Changing a nanobody against a putative pterin-4-alpha-carbinolamine dehydratase

The target is a bacterial protein, a putative pterin-4-alpha-carbinolamine dehydratase. The site is a largely helical surface that mixes alanines and leucines with charged residues, many of them glutamates. The binder is a nanobody of 125 residues.

Target sequence: MSQLLTDGEIDAALAELPHWHRAGRSLVRTIEAPTFPDAIALVDRVAVVAEEANHHPDIDIRWRKVTFALSTHSAGGITESDPALARRIDEEARHSGP

Starting nanobody: QVQLVETGGGLVQTGGSLRLSCKASGRTDFILSMGWFRQAPGKERDFVAKIFRFIPMTTYADSVKGRFTISRDNASNMVYLLMNNLKPEDTAVYYCAAILLNGSVEEYGQPRYYWGQGTQVTVSS

Folding the sequences together gives this model.
């Protein structure tokens, strides 16, 4: 059975991830931090989570805006690892403290 | 690493029912999905059913749709396969399987499954 999620499975996953949307073969979210150091701190927290999961997002940082793009390159699309990492990134984004 | 232990196999007559159970232990917080595969003598291991942890969907092989039901108990890390209206062609060793978040991806992008030891289901005429 293919590792790739079907369109229906992706839609079901996104229904539980209201801050994320599909863009081609990726799940995408942009988070705007209060300051540039806060944006970098978010990236650092996500990096720890990504390394633990052995699954890593593409990360684009434009001043205070951080865009995470999640895809499973070895499978050529979106797998169940991608929504799982999205949930963990959402948890780190909700960490609003210093 | 997870360990998966199946129970509930046995001998049943055509038209009968069985309920298989699979208990997961170890790094269960990384489980993304669990499911069942089966292998008849001389055949390859075939997909039966899958339940996701974070996606509210289940998936079934066409040959078992309407007869088999997969369910899970997150608190106990249990997955169940209720098999109704069993047929002789359902005879196989049934394997519990899991996909983990930090598990390796097999070559060509196929998921790496973690497997139980299997439980025999025999459906007599």
């Amino acid at each position: 059975m293919s590792q790739l999620l079907t369109d229906g499975e992706i839609d079901a996953a996104l229904a539980e991830l209201p801050h994320w949307h599909r863009a081609g073969r990726s799940l995408v979210r942009t988070i705007e931090a209060p300051t540039f150091p806060d944006a970098i701190a978010l990236v650092d927290r996500v990096a720890v989570v990504a390394e633990e999961a052995n699954h890593h997002p593409d990360i684009d940082i434009r001043w205070r805006k951080v865009t995470f793009a999640l895809s499973t390159h070895s499978a050529g699309g979106i797998t169940e690892s991608d929504p799982a990492l999205a949930r963990r990134i959402d948890e780190e984004a909700r960490h609003s403290g210093p | 690493q997870v360990q998966l232990v199946e129970t509930g196999g046995g001998l049943v007559q055509t038209g009968g029912s069985l309920r298989l159970s699979c208990k997961a232990s170890g790094r269960t917080d990384f489980i993304l999905s669990m499911g069942w595969f089966r292998q008849a003598p001389g055949k390859e291991r075939d997909f039966v059913a899958k339940i996701f942890r974070f996606i509210p969907m289940t998936t079934y092989a066409d040959s078992v749709k309407g007869r088999f039901t997969i369910s899970r108990d997150n608190a106990s890390n249990m997955v169940y396969l209720l098999m109704n209206n069993l047929k002789p062609e359902d005879t196989a060793v049934y394997y519990c399987a899991a996909i983990l978040l930090n598990g390796s991806v097999e070559e060509y992008g196929q998921p790496r499954y973690y497997w139980g030891q299997g439980t025999q289901v025999t459906v007599s005429s």

All structures and outcomes here are model predictions, and none has been checked by experiment. Numbering runs sequentially along each chain rather than following an antibody scheme. Each variant changes the binder and is compared with the working design, the best one up to that point.

Q: Do F52→W and M57→I in CDR2, with E106→S in CDR3, leave affinity intact?

A: No, predicted affinity drops sharply. F52 rests against target L5, E9 and E80, and M57 against target E9 and A12, while E106 has no steady partner. The variant has no reliable placement on the target, and the fault cannot be assigned to one change.

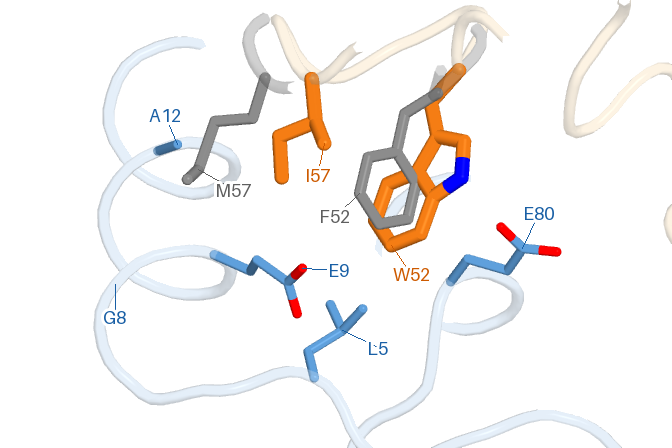
F52→W and M57→I near target L5, E9, A12 and E80, with old side chains gray, new ones orange and target residues blue. Throughout, dashed lines are the polar contacts of just the one model drawn; a bond that most other predictions lack is treated as absent in the text.

Q: Is the version with F52→A, F54→L and M57→F a better binder than the working design?

A: No, it is predicted to be far poorer, with no dependable pose. F54 lies on target A84 and R87, and its backbone hydrogen-bonds to R87. Removing both CDR2 rings while enlarging residue 57 may spoil the loop's fit.

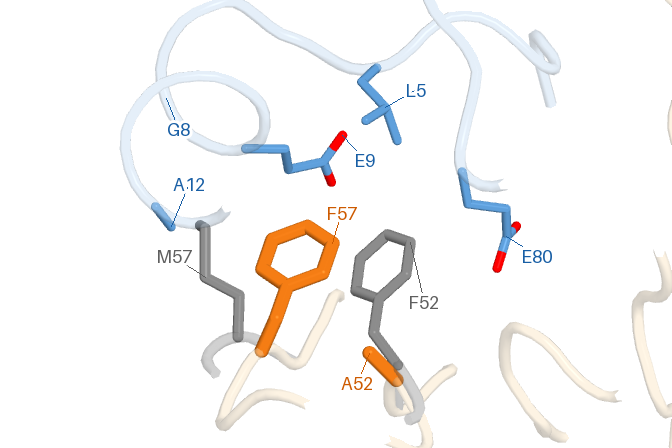
M57→F and F52→A, overlaid on the earlier pose, near target L5, E9, A12 and E80.

Q: What do L32→H, V105→H and P111→T do to the strength of the complex?

A: They weaken it greatly in the model. L32 in CDR1 sits against target E80 and S81. In CDR3, P111 touches target Q3, and V105 only grazes target Q3 and S74. With all three made more polar, no clear binding arrangement emerges.

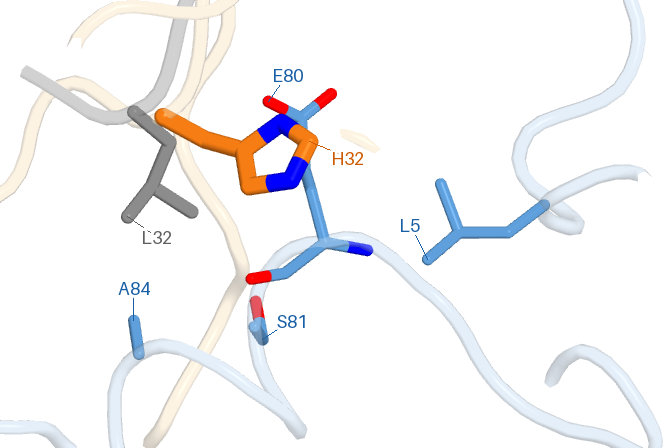
L32→H, overlaid on the earlier pose, near target E80, S81 and A84.

Q: Does F52→W alone preserve affinity?

A: No, computed affinity falls steeply, and the pose becomes uncertain. With the rest of the loop unchanged, the larger indole ring probably does not fit where phenylalanine meets target L5, E9 and E80.

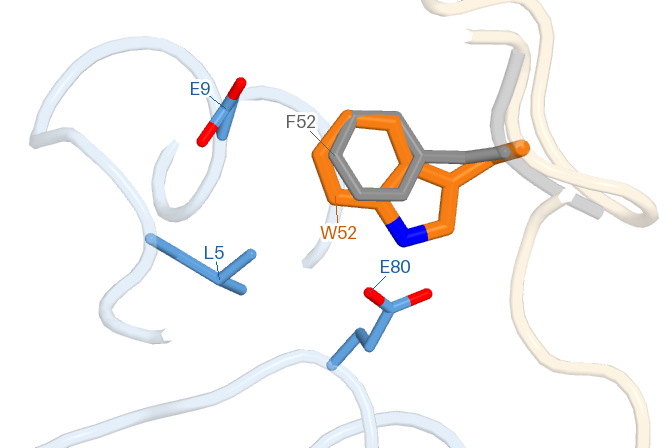
F52→W, overlaid on the earlier pose, near target L5, E9 and E80.

Q: Does combining F52→W, I55→F and M57→I give a better binder?

A: Yes, it is predicted to be better, and it becomes the working design. W52 keeps target L5 and E80 and trades E9 for A13 and P83. Residue 55 moves from target L5 and A13 to E16, L17 and P83, and I57 lies on target A12 and A13. Binder K50 gains a salt bridge to target E9, while F54 leaves target A84.

Tryptophan fares badly in both earlier variants that keep I55, so these changes seem to cooperate, with W52 filling space that residue 55 vacates.

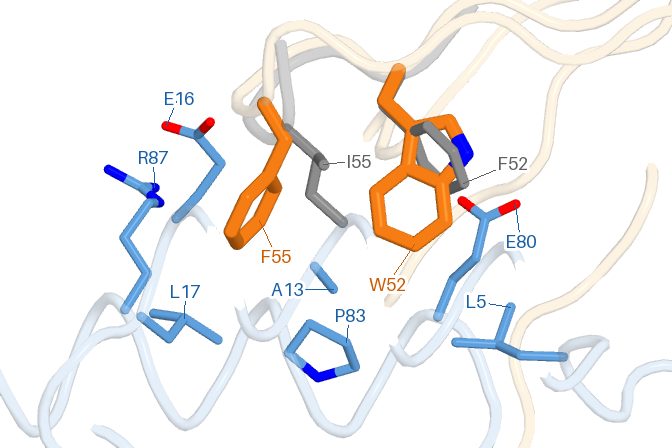
I55→F and F52→W, with the old binder overlaid on the new pose, near target L5, A13, L17 and P83.

Q: How do S33→R, S104→R and P111→R affect the strength of the complex?

A: They are predicted to weaken it severely. S33 in CDR1 hydrogen-bonds to target E80, S104 brushes target N54, and P111 meets target Q3 and T79. Arginines might seem to suit an acidic surface, but this variant finds no convincing pose.

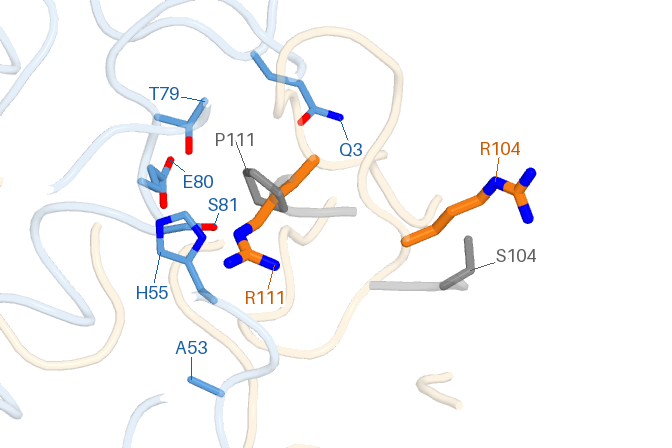
P111→R and S104→R, overlaid on the earlier pose, near target Q3, A53, H55 and T79.

Q: Does affinity survive S33→R by itself?

A: No, predicted affinity drops sharply, and the binder cannot be placed reliably. Serine reaches target E80 with a short hydroxyl side chain. Arginine offers a complementary charge but is probably too long for that space.

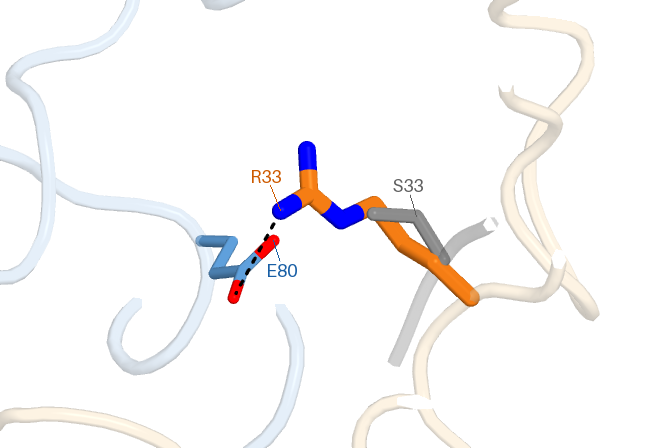
S33→R beside target E80.

Q: Is the S33→N, F55→R and N102→K version the better binder?

A: No, it is modelled as far poorer, with its position unresolved. It alters the hydrogen-bond partner of target E80 and puts a charge where F55 covers target E16, L17 and P83. Either could be costly, whereas N102 only skims target A53 and N54.

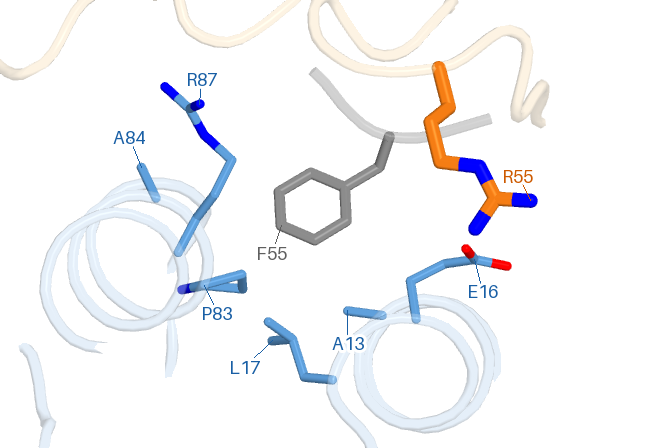
F55→R, overlaid on the earlier pose, near target E16, L17, P83 and R87.

Q: What does P56→N in CDR2 do to the strength of the complex?

A: It strengthens it in the model and is carried forward. Proline merely rests against target E16, whereas N56 hydrogen-bonds to it through the backbone. Proline has no backbone NH to donate, which likely explains the gain. F55 also picks up target A13, although binder Y108 loses its hold on target H56.

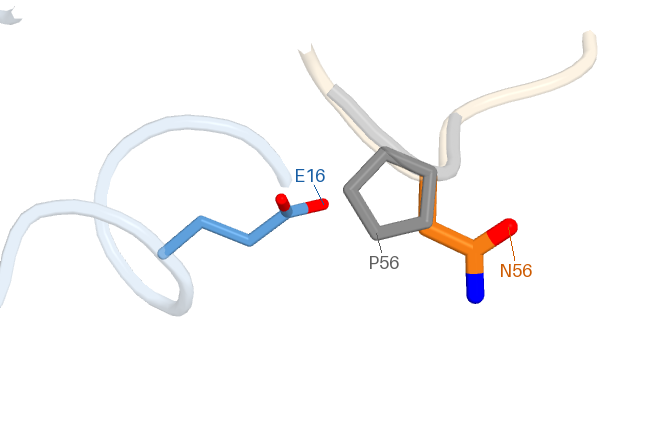
P56→N beside target E16.

Q: Does F55→M leave affinity intact?

A: No, predicted affinity drops. Methionine touches the same target residues, A13, E16, L17 and P83, so the contacts alone do not explain the loss. A flexible chain may fill this patch less well than a rigid ring.

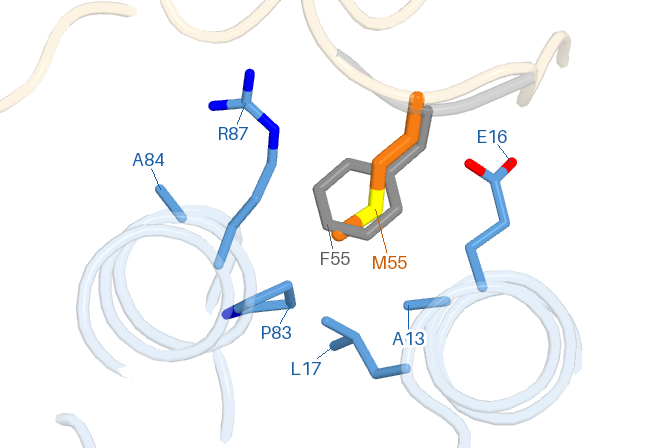
F55→M near target A13, E16, L17 and P83.

Q: Do S33→G, Y108→M and G109→A make a better binder?

A: No, the prediction is much poorer, with no trustworthy pose. Glycine removes the hydroxyl that bonds to target E80. In CDR3, Y108 lies against target H73, and the G109 backbone bonds to target N54 and S81, so several contacts are at risk together.

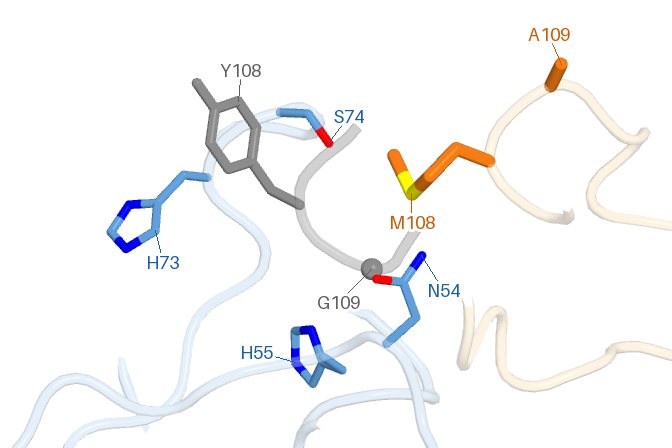
Y108→M and G109→A, overlaid on the earlier pose, near target N54, H55 and H73.

Q: What happens to the strength of the complex with L32→I, N56→R and E106→S?

A: It is predicted to rise, and all three changes join the working design. I32 keeps target E80 and adds A84. R56 retains the backbone bond to target E16 and also lies against that residue, where a positive charge should be welcome. Residue 106 has no steady partner before or after.

Binder L101 gains target A84 and N102 gains target A53, while CDR3 loses backbone bonds to target N54 and S81. No single change can be given the credit.

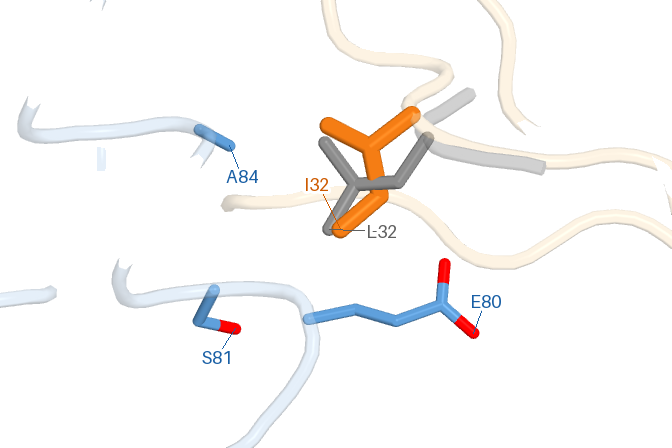
L32→I near target E80, S81 and A84.

Q: Is affinity maintained with F30→R in CDR1?

A: No, computed affinity falls. The ring covers target E52 and A53. Arginine stays on E52 and hydrogen-bonds to its backbone, but leaves A53, as does binder N102. Nonpolar cover there appears to be worth more than the new bond.

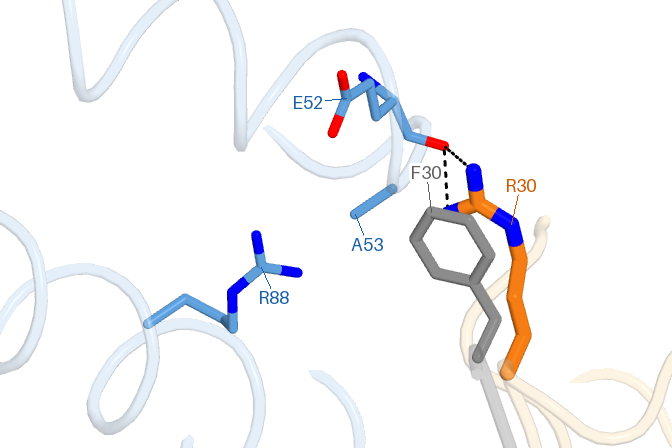
F30→R near target E52, A53 and R88.

Q: Would F30→A, F55→W and G109→D improve on the working design?

A: No, this binder is expected to be far poorer, and its placement is unclear. It strips the ring from target E52 and A53, enlarges the one on target L17 and P83, and adds a charge where the G109 backbone now bonds to target Q3. Their separate effects cannot be told apart.

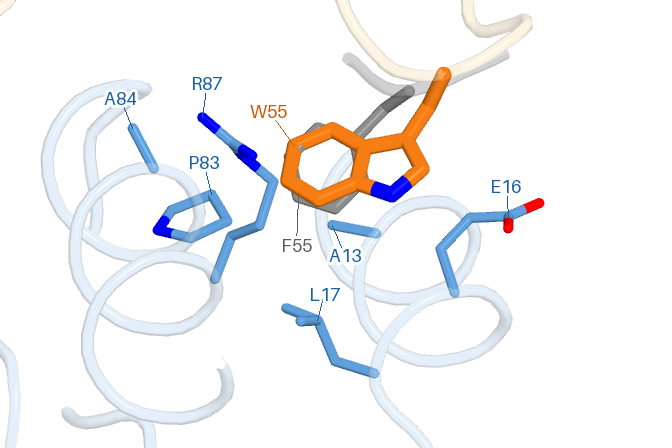
F55→W near target A13, E16, L17 and P83.

Q: What do W52→R, F54→Y and F55→N do to the complex?

A: They weaken it greatly in the model, leaving no credible pose. W52 and F55 together cover target L5, A13, L17 and P83, while F54 rests on target R87. Making all three more polar probably dismantles the hydrophobic center of the interface.

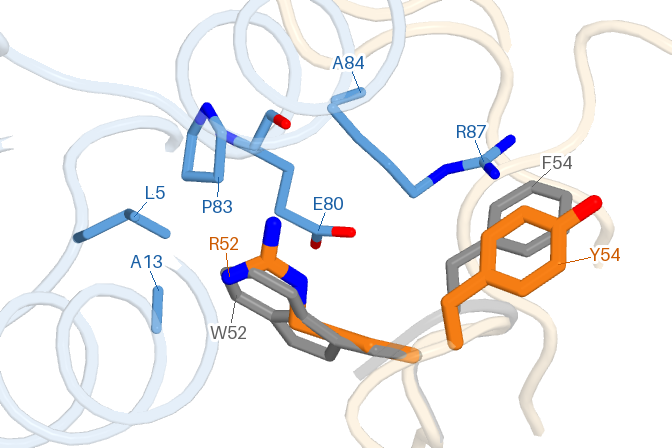
F54→Y and W52→R, overlaid on the earlier pose, near target L5, E80, P83 and R87.

Q: Does affinity hold up after F54→L?

A: No, it is predicted to drop. Leucine touches target A84 and bonds to R87 through its backbone, but no longer lies against that arginine, and binder L101 loses target A84. A flat aromatic face may suit arginine better than a branched chain does.

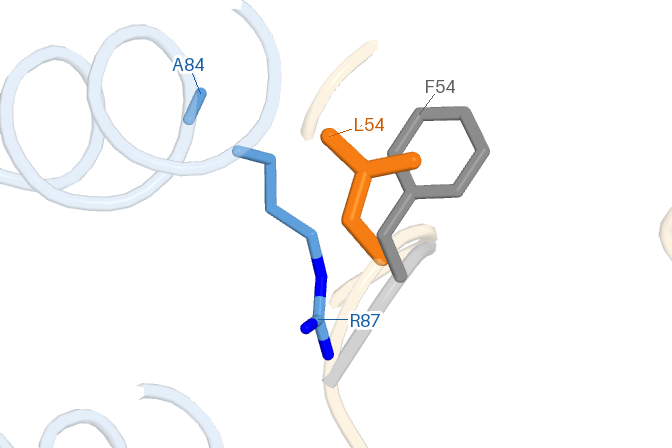
F54→L near target A84 and R87.

Q: Is the T59→I, N102→T and G109→F version a better binder?

A: No, it is predicted to be far poorer. I59 in CDR2 cannot make threonine's hydrogen bond to target E9 and hardly reaches it. F109 loses the backbone bond to target Q3, and binder F47, K50 and L101 also shed contacts. T102 bonds to the backbone of target A53 and touches N54, apparently too little to compensate.

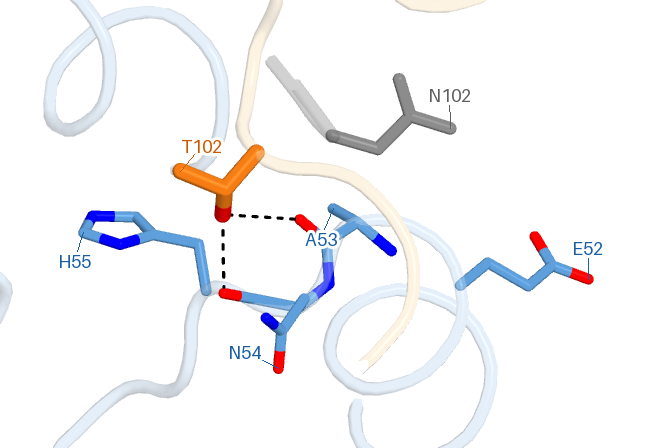
N102→T near target E52, A53, N54 and H55.

Q: What does F55→W alone do to the strength of the complex?

A: It weakens it in the model. Tryptophan keeps all of phenylalanine's partners, reaches target R87 and hydrogen-bonds to the backbone of target A13. However, neighboring R56 loses its backbone bond to target E16, suggesting that the bulkier ring nudges the loop out of place.

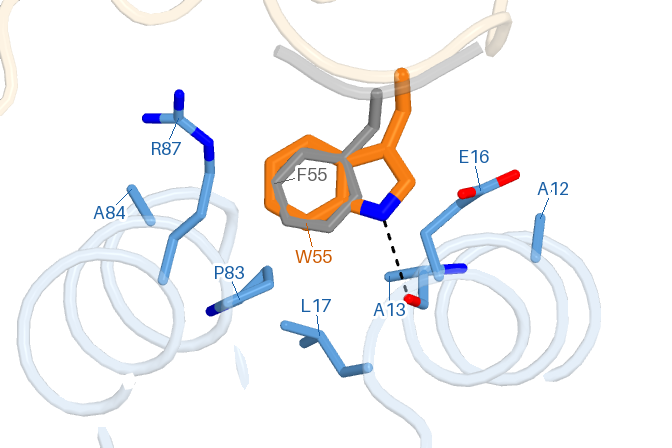
F55→W near target A13, E16, L17 and R87.

Q: Does G109→A alone leave affinity intact?

A: No, predicted affinity drops. The backbone bond to target Q3 disappears, and binder N102 leaves target A53, although S104 gains a backbone bond to target N54. Phenylalanine also loses the Q3 bond, so CDR3 may need a conformation here that glycine adopts most easily.

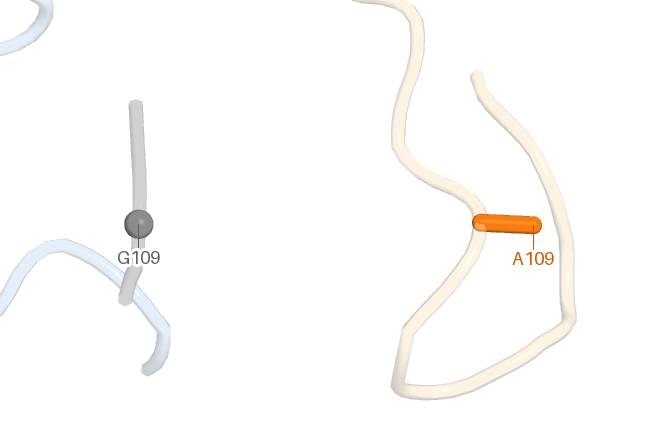
G109→A, with the old binder overlaid on the new pose and no target residue close enough to draw.

The best design overall carries L32→I, F52→W, I55→F, P56→R (by way of asparagine), M57→I and E106→S. It is predicted to bind far better than the starting nanobody, with a confidently modelled interface.

Final nanobody: QVQLVETGGGLVQTGGSLRLSCKASGRTDFIISMGWFRQAPGKERDFVAKIWRFFRITTYADSVKGRFTISRDNASNMVYLLMNNLKPEDTAVYYCAAILLNGSVSEYGQPRYYWGQGTQVTVSS

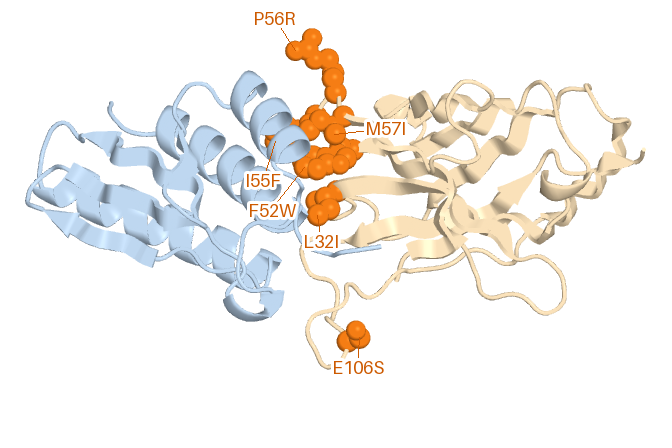
The final complex, with the target pale blue, the binder pale orange and side chains that differ from the start as orange spheres.

For this target, the predictions favor a hydrophobic CDR2 in which W52, F55 and I57 jointly cover target L5, A12, A13, L17 and P83. Phenylalanine does better at binder position 55 than methionine or tryptophan. It is also preferred at 54, against target R87, and at 30, against target E52 and A53. Aliphatic I32 and L101 share the surface around target A84.

The target's glutamates appear to want well-placed polar partners: small S33 and positive K50 for E80, T59 for E9, and a free backbone NH at binder position 56 for E16. Glycine at 109 keeps CDR3 bonded to target Q3.

The predictions argue against arginine at binder positions 30 and 33, proline at 56, a side chain at 109, polar replacements across the CDR2 rings, and W52 without the accompanying loop changes.